# Reshaping a minibinder against a 4VR domain

The surface covered by this binder runs across several helices and onto neighbouring strands and loops, with hydrophobic side chains lying among charged ones. It belongs to a 4-vinyl reductase (4VR) domain-containing protein from Candidatus Schekmanbacteria.

Target sequence: MTEKIQEDLPLKYMKETGRENFEDFCLDATRAIFAHVYYTWKTLKSALGPKEALEVYWKVWEGLAEVSFAQAKQVLGINEVKDIPTLGKIFQFCWLAYPCIYNIQEESPDSHVGIIDFCPNPAYGPTDNHLDRLDYYKQEAELSRKFVWKLVDLAGMTGKVDADQDLFLCRDGCTDVCRVFVRKKKEA

The starting design was a 63-residue minibinder with three helices, the third supplying much of the interface.

Starting sequence: RKRFSLKDLTFEDLEELMSKDPEEAFDMIYEMMQEAVEEGEDPPVVSSKISVLINFIFFRIRR

Co-folded model of the target and the binder:
């Protein structure tokens, strides 16, 4: 047997297991992932307390940013990120892979603005403890800004751009969207 | 070029989509997402399908 069989394995086995509805498969898989994420956070917080749990959980997200950045470069054929439009494509990949419904609102040599109309975090939360979900969502909002800053750092553009997330679906006073941006810094 | 609809996507369509260049496949996935949103498809359904498609691109590029 060859390595080709491993490359096709997930798709082949999904077809062979008799899953008749691709949509149901996608929903089940996504719900399982986000249930796992939520219960991991809950367990870390119980074991370590909220401050230390957040530090550990950021290490997980930091690692995911590194992996997602590398994957985006590989999929998109990017060797180096030399400008804002290229970083914007990496943003597009990373948020779609999460997965968010990510729409580009602005795209120019000096600006990228992404609008997120849907985030799975609030949609797929577990049903067994609604009060802990608010704490979880506040933590996720804080981490999403760090994720933006980490991608900018991985691109080598720290200090060259202004980048952040400034609208949040899941924070107090939530808007209807999340918004991420990268803009060229003005020189003095 | 074969058009793919996110609403009616089958496992056979997935196999054909995954036979394309990774960058081309990604662009097609984004277009399918945009069309699905414009047609009013349910956001959790759209999101879930995009997640699976992106992960299949990742598995395919391990050579």

All structures and outcomes here come from a structure prediction model, and real binding may differ. Each round mutated the best design so far and was compared with it.

## Round 1: F56M

The binder's Phe56, in helix 3, rested against target Leu11 and Met14. Methionine was predicted to boost binding and was kept. It touched target Pro10 and Leu11, so a flexible hydrophobic chain may suit this patch better than a rigid ring.

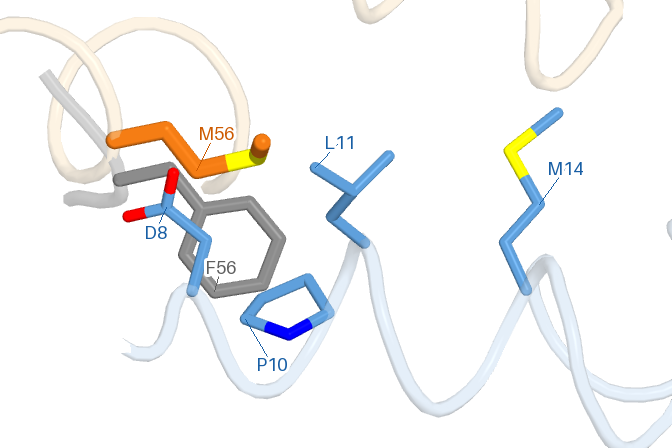
F56M, with the old side chain in gray, the new one in orange, and target Pro10, Leu11 and Met14 in blue. Each close-up shows one of several predicted models, with close polar atoms joined by dashes; some don't hold up in repeat predictions, and the text doesn't count them.

## Round 2: Y30L

In binder helix 2, Tyr30 touched target Gln92 and Leu96 and hydrogen-bonded to the backbone of Ile104. Leucine left predicted binding about unchanged and was not kept. It retained only the Gln92 contact, suggesting that the tyrosine's hydrogen bond was dispensable.

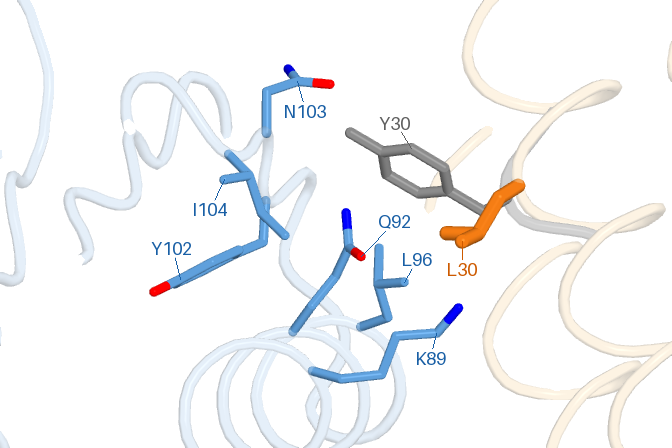
Y30L beside target Gln92, Leu96 and Ile104.

## Round 3: F26L/Y30L/R62S

The binder's Phe26, a turn from Tyr30, lay against target Leu76, Lys89, Gln92, Phe93 and Leu96, while binder Arg62 grazed target Ile5 and Gln6. The variant came out far behind in the prediction and was dropped. The model could not place it reliably. Since Y30L alone was tolerated and Arg62 was peripheral, losing the Phe26 ring is the likeliest cause.

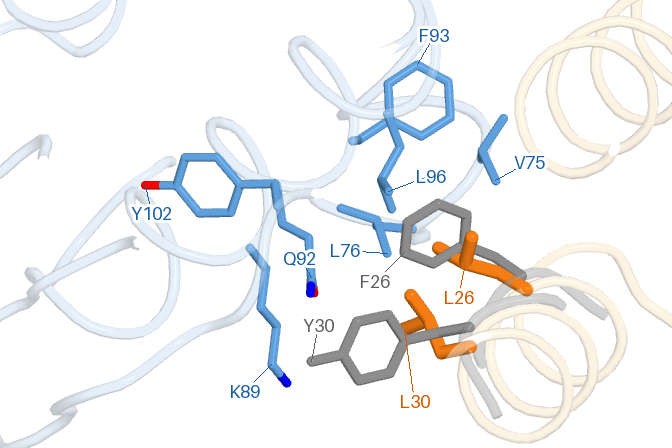
F26L and Y30L with target Leu76, Gln92, Phe93 and Leu96.

## Round 4: S48A

Ser48, in binder helix 3, touched target Cys26 and hydrogen-bonded to Thr30. Alanine came out ahead in the prediction and was carried forward. It gave up that bond and nestled against target Cys26 and Leu27. A small, nonpolar, helix-favoring residue probably suits this spot.

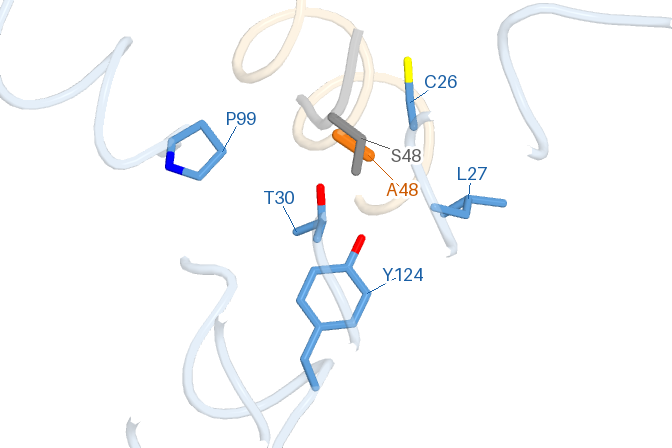
S48A near target Cys26, Leu27 and Thr30.

## Round 5: F11D/D27E/I54A

One mutation fell in each binder helix. Phe11 had touched target Lys15, Asp27 had paired with target Lys89, and Ile54 had contacted target Phe93, Leu96 and Ala97. Together the mutations were predicted to diminish binding sharply and were discarded. Asp11 formed a salt bridge with target Arg19 and Glu27 preserved the one with Lys89, but Ala54 made no lasting contact. The new charge pair apparently could not repay the lost hydrophobic packing.

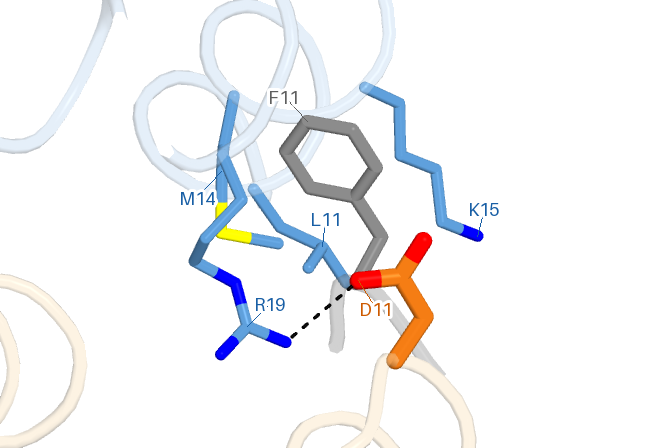
F11D with target Leu11, Met14, Lys15 and Arg19.

## Round 6: P22F/Y30R/K49R

The binder's Pro22 touched target Val75, its Tyr30 bonded to target Ile104, and its Lys49 paired with target Glu23. The prediction put this variant far behind, and it was set aside. Phe22 still met Val75, Arg30 bonded to target Gln92, and Arg49 kept its salt bridge but approached the target's positive Arg19. Repulsion may have contributed, as may the loss of a backbone hydrogen bond to Val75 and the salt bridge to target Lys89.

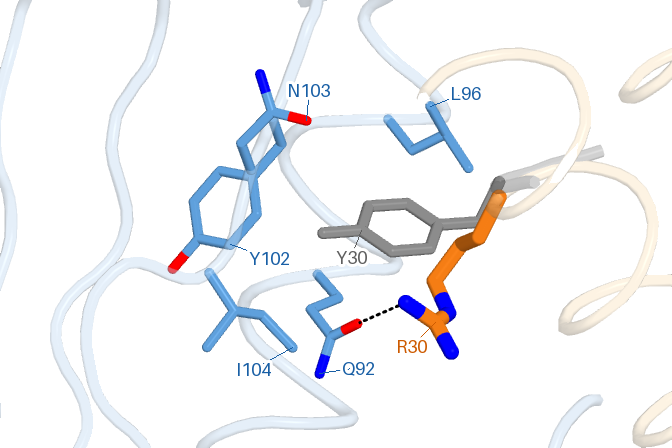
Y30R alongside target Gln92, Leu96 and Ile104.

## Round 7: R63Q

The binder's terminal Arg63 paired with target Glu7 but also lay against the like-charged Lys4. Glutamine came out level in the prediction and was not adopted. It only brushed Glu7, so removing an attraction and a repulsion may have cancelled out.

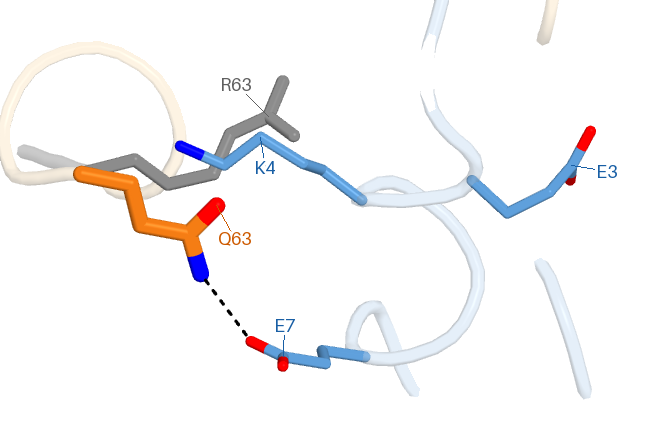
R63Q near target Lys4 and Glu7.

## Round 8: P44R/F58I

Early in binder helix 3, Pro44 touched target Phe118 and made a backbone hydrogen bond to Tyr124; farther along, Phe58 met target Gln71. The pair was predicted to boost binding and was kept. Arg44 preserved the proline's interactions and added packing against target Ala123 and Tyr124, while Ile58 reached target Phe93 as well as Gln71. Either gain could explain the result.

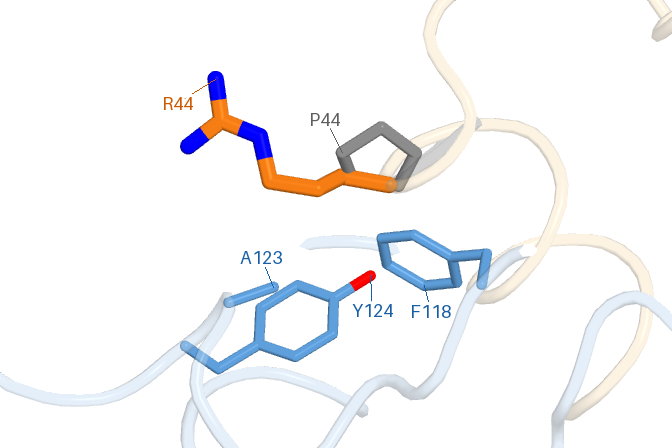
P44R with target Phe118, Ala123 and Tyr124.

## Round 9: P43Y

Pro43, also in binder helix 3, leaned on target Phe118. Tyrosine made little difference to predicted binding, so proline stayed. The larger ring additionally reached target Ile101, showing that an extra contact need not bring a benefit.

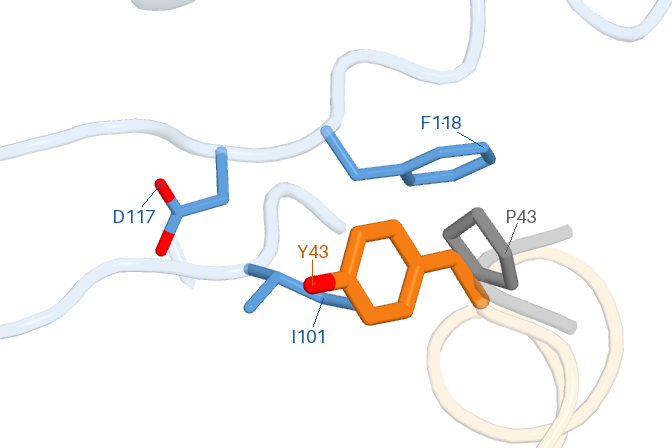
P43Y beside target Ile101 and Phe118.

## Round 10: V46E/A48E/I61A

Along binder helix 3, Val46 touched target Ile101, Ala48 met target Cys26 and Leu27, and Ile61 covered target Gln74 and Val75. A large drop in predicted binding ruled this combination out. Glu48 gained hydrogen bonds and a salt bridge to target Arg31, and Ala61 kept its neighbours, but Glu46 lost Ile101. Stripping water from glutamates at formerly nonpolar contacts may have cost more than the new bonds returned.

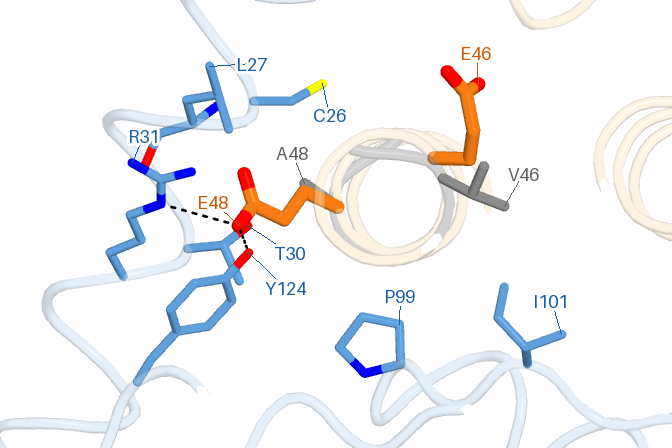
A48E and V46E with target Leu27, Arg31, Ile101 and Tyr124.

## Round 11: E15M/A48H/V52P

Glu15, in binder helix 1, had no stable partner. Binder Ala48 and Val52 shared target Cys26, with Val52 also touching target Phe22 and Phe25. This design fell far behind in the prediction and was abandoned. No dependable binding arrangement emerged. Proline probably disrupted helix 3, and histidine may have crowded position 48.

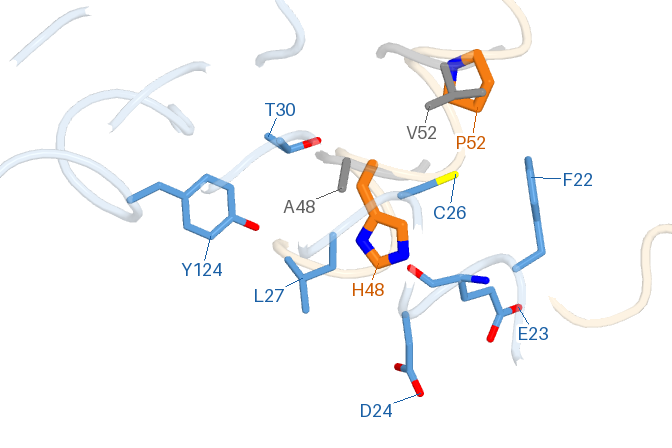
A48H and V52P with target Phe22, Cys26 and Leu27.

## Round 12: L14H/S47H/F59Y

The binder's Leu14 touched target Leu11, its Ser47 met target Phe118 and bonded to the Pro99 backbone, and its Phe59 had no persistent contact. The mutations were predicted to diminish binding greatly, and none was kept. All three new side chains found partners, with His47 wedged among target Thr30, Pro99, Phe118, Pro120 and Tyr124. Binder Arg44 lost its bond to Tyr124, suggesting that the added bulk displaced neighbouring interactions.

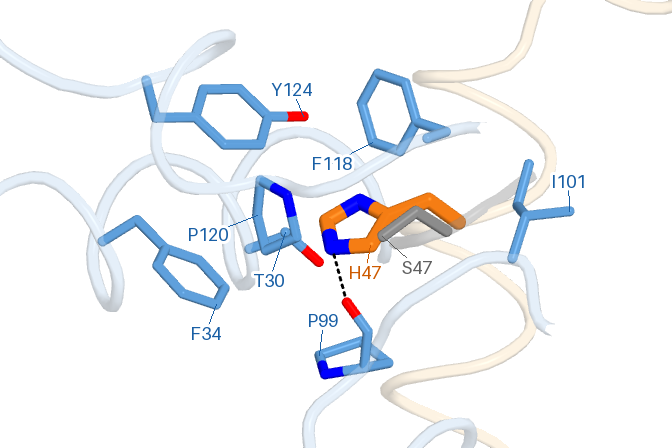
S47H among target Thr30, Pro99, Phe118 and Tyr124.

## Round 13: V46P/R60Q/R62K

In binder helix 3, Val46 rested on target Ile101, while Arg60 and Arg62 had no regular partners. The variant came out behind in the prediction and was dropped. Pro46 lost Ile101, Gln60 merely skimmed target Asp8, and Lys62 remained free. The missing valine contact is a plausible cause, though it was not tested alone.

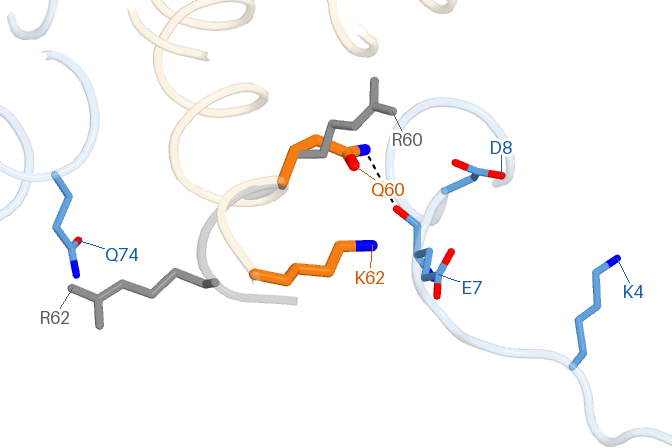
R60Q and R62K with target Glu7, Asp8 and Gln74.

## Round 14: K49M/N55H/R63Q

The binder's Lys49 paired with target Glu23 and touched Cys26; its Asn55 had no firm contact, and its Arg63 grazed target Asp8. This set was predicted to boost binding and was carried forward. Met49 spread across target Arg19, Phe22, Glu23 and Cys26, His55 lightly touched target Ala97, and Gln63 was unengaged. A neutral chain near Arg19 and Phe22 may be worth more than the salt bridge, although its contribution was not isolated.

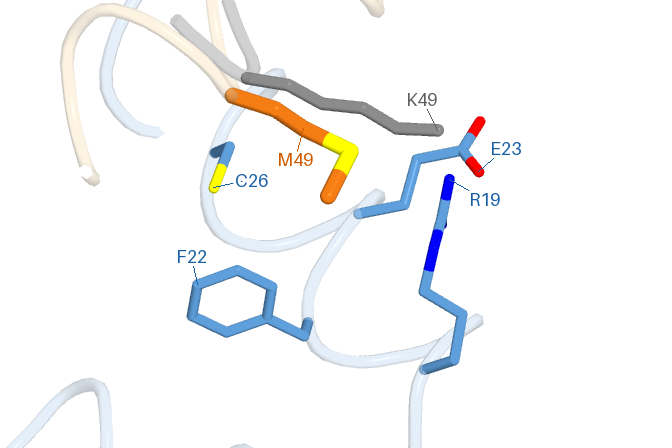
K49M beside target Arg19, Phe22, Glu23 and Cys26.

## Round 15: V37Q/V52T/R62Q

Val37, in binder helix 2, touched target Ile101. In helix 3, Val52 met target Phe22 and Cys26, while Arg62 had no settled partner. The prediction placed this variant ahead, and it was kept. Gln37 retained Ile101 and added hydrogen bonds to target Asn103 and Asp117, perhaps the main gain. Thr52 kept only Cys26, and Gln62 brushed target Gln71 and Gln74.

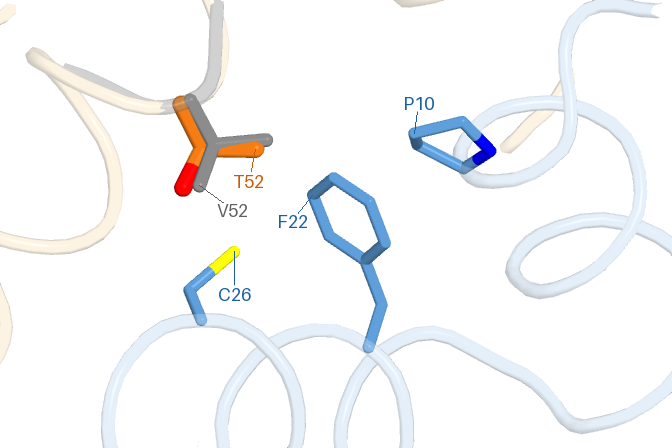
V52T near target Phe22 and Cys26.

## The final design

The design from round 15 was the best overall, far ahead of the start in the prediction and with a confidently modelled interface. It carried V37Q/P44R/S48A/K49M/V52T/N55H/F56M/F58I/R62Q/R63Q.

Final sequence: RKRFSLKDLTFEDLEELMSKDPEEAFDMIYEMMQEAQEEGEDPRVVSAMISTLIHMIIFRIQQ

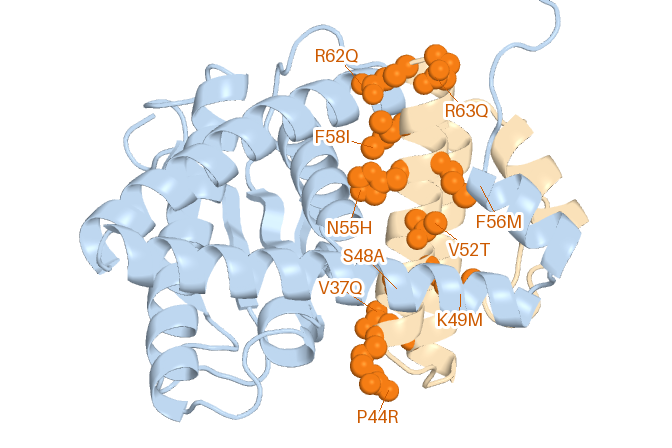
The final complex, with the target in pale blue, the binder in pale orange and the mutated side chains as orange spheres.

## What this target wants from a binder

The predictions favor hydrophobic cover for target Phe93 and Leu96, supplied by binder Phe26 and Ile54, and for target Ile101, supplied by binder Val46. Single mutations supported a small alanine at binder position 48 and a flexible methionine at 56.

Evidence from combined mutations is less certain. On the binder, it favors nonpolar residues at 11 and 14, a small one at 47, methionine at 49, isoleucine at 58, a long side chain at 44 lying along target Tyr124, and glutamine at 37 bonding to target Asn103 and Asp117.

The predictions argue against shrinking the hydrophobic anchors, putting charge at binder position 46 or 48, adding bulk at 47 or 48, or introducing prolines into helix 3. New salt bridges did not rescue designs that gave up nonpolar packing.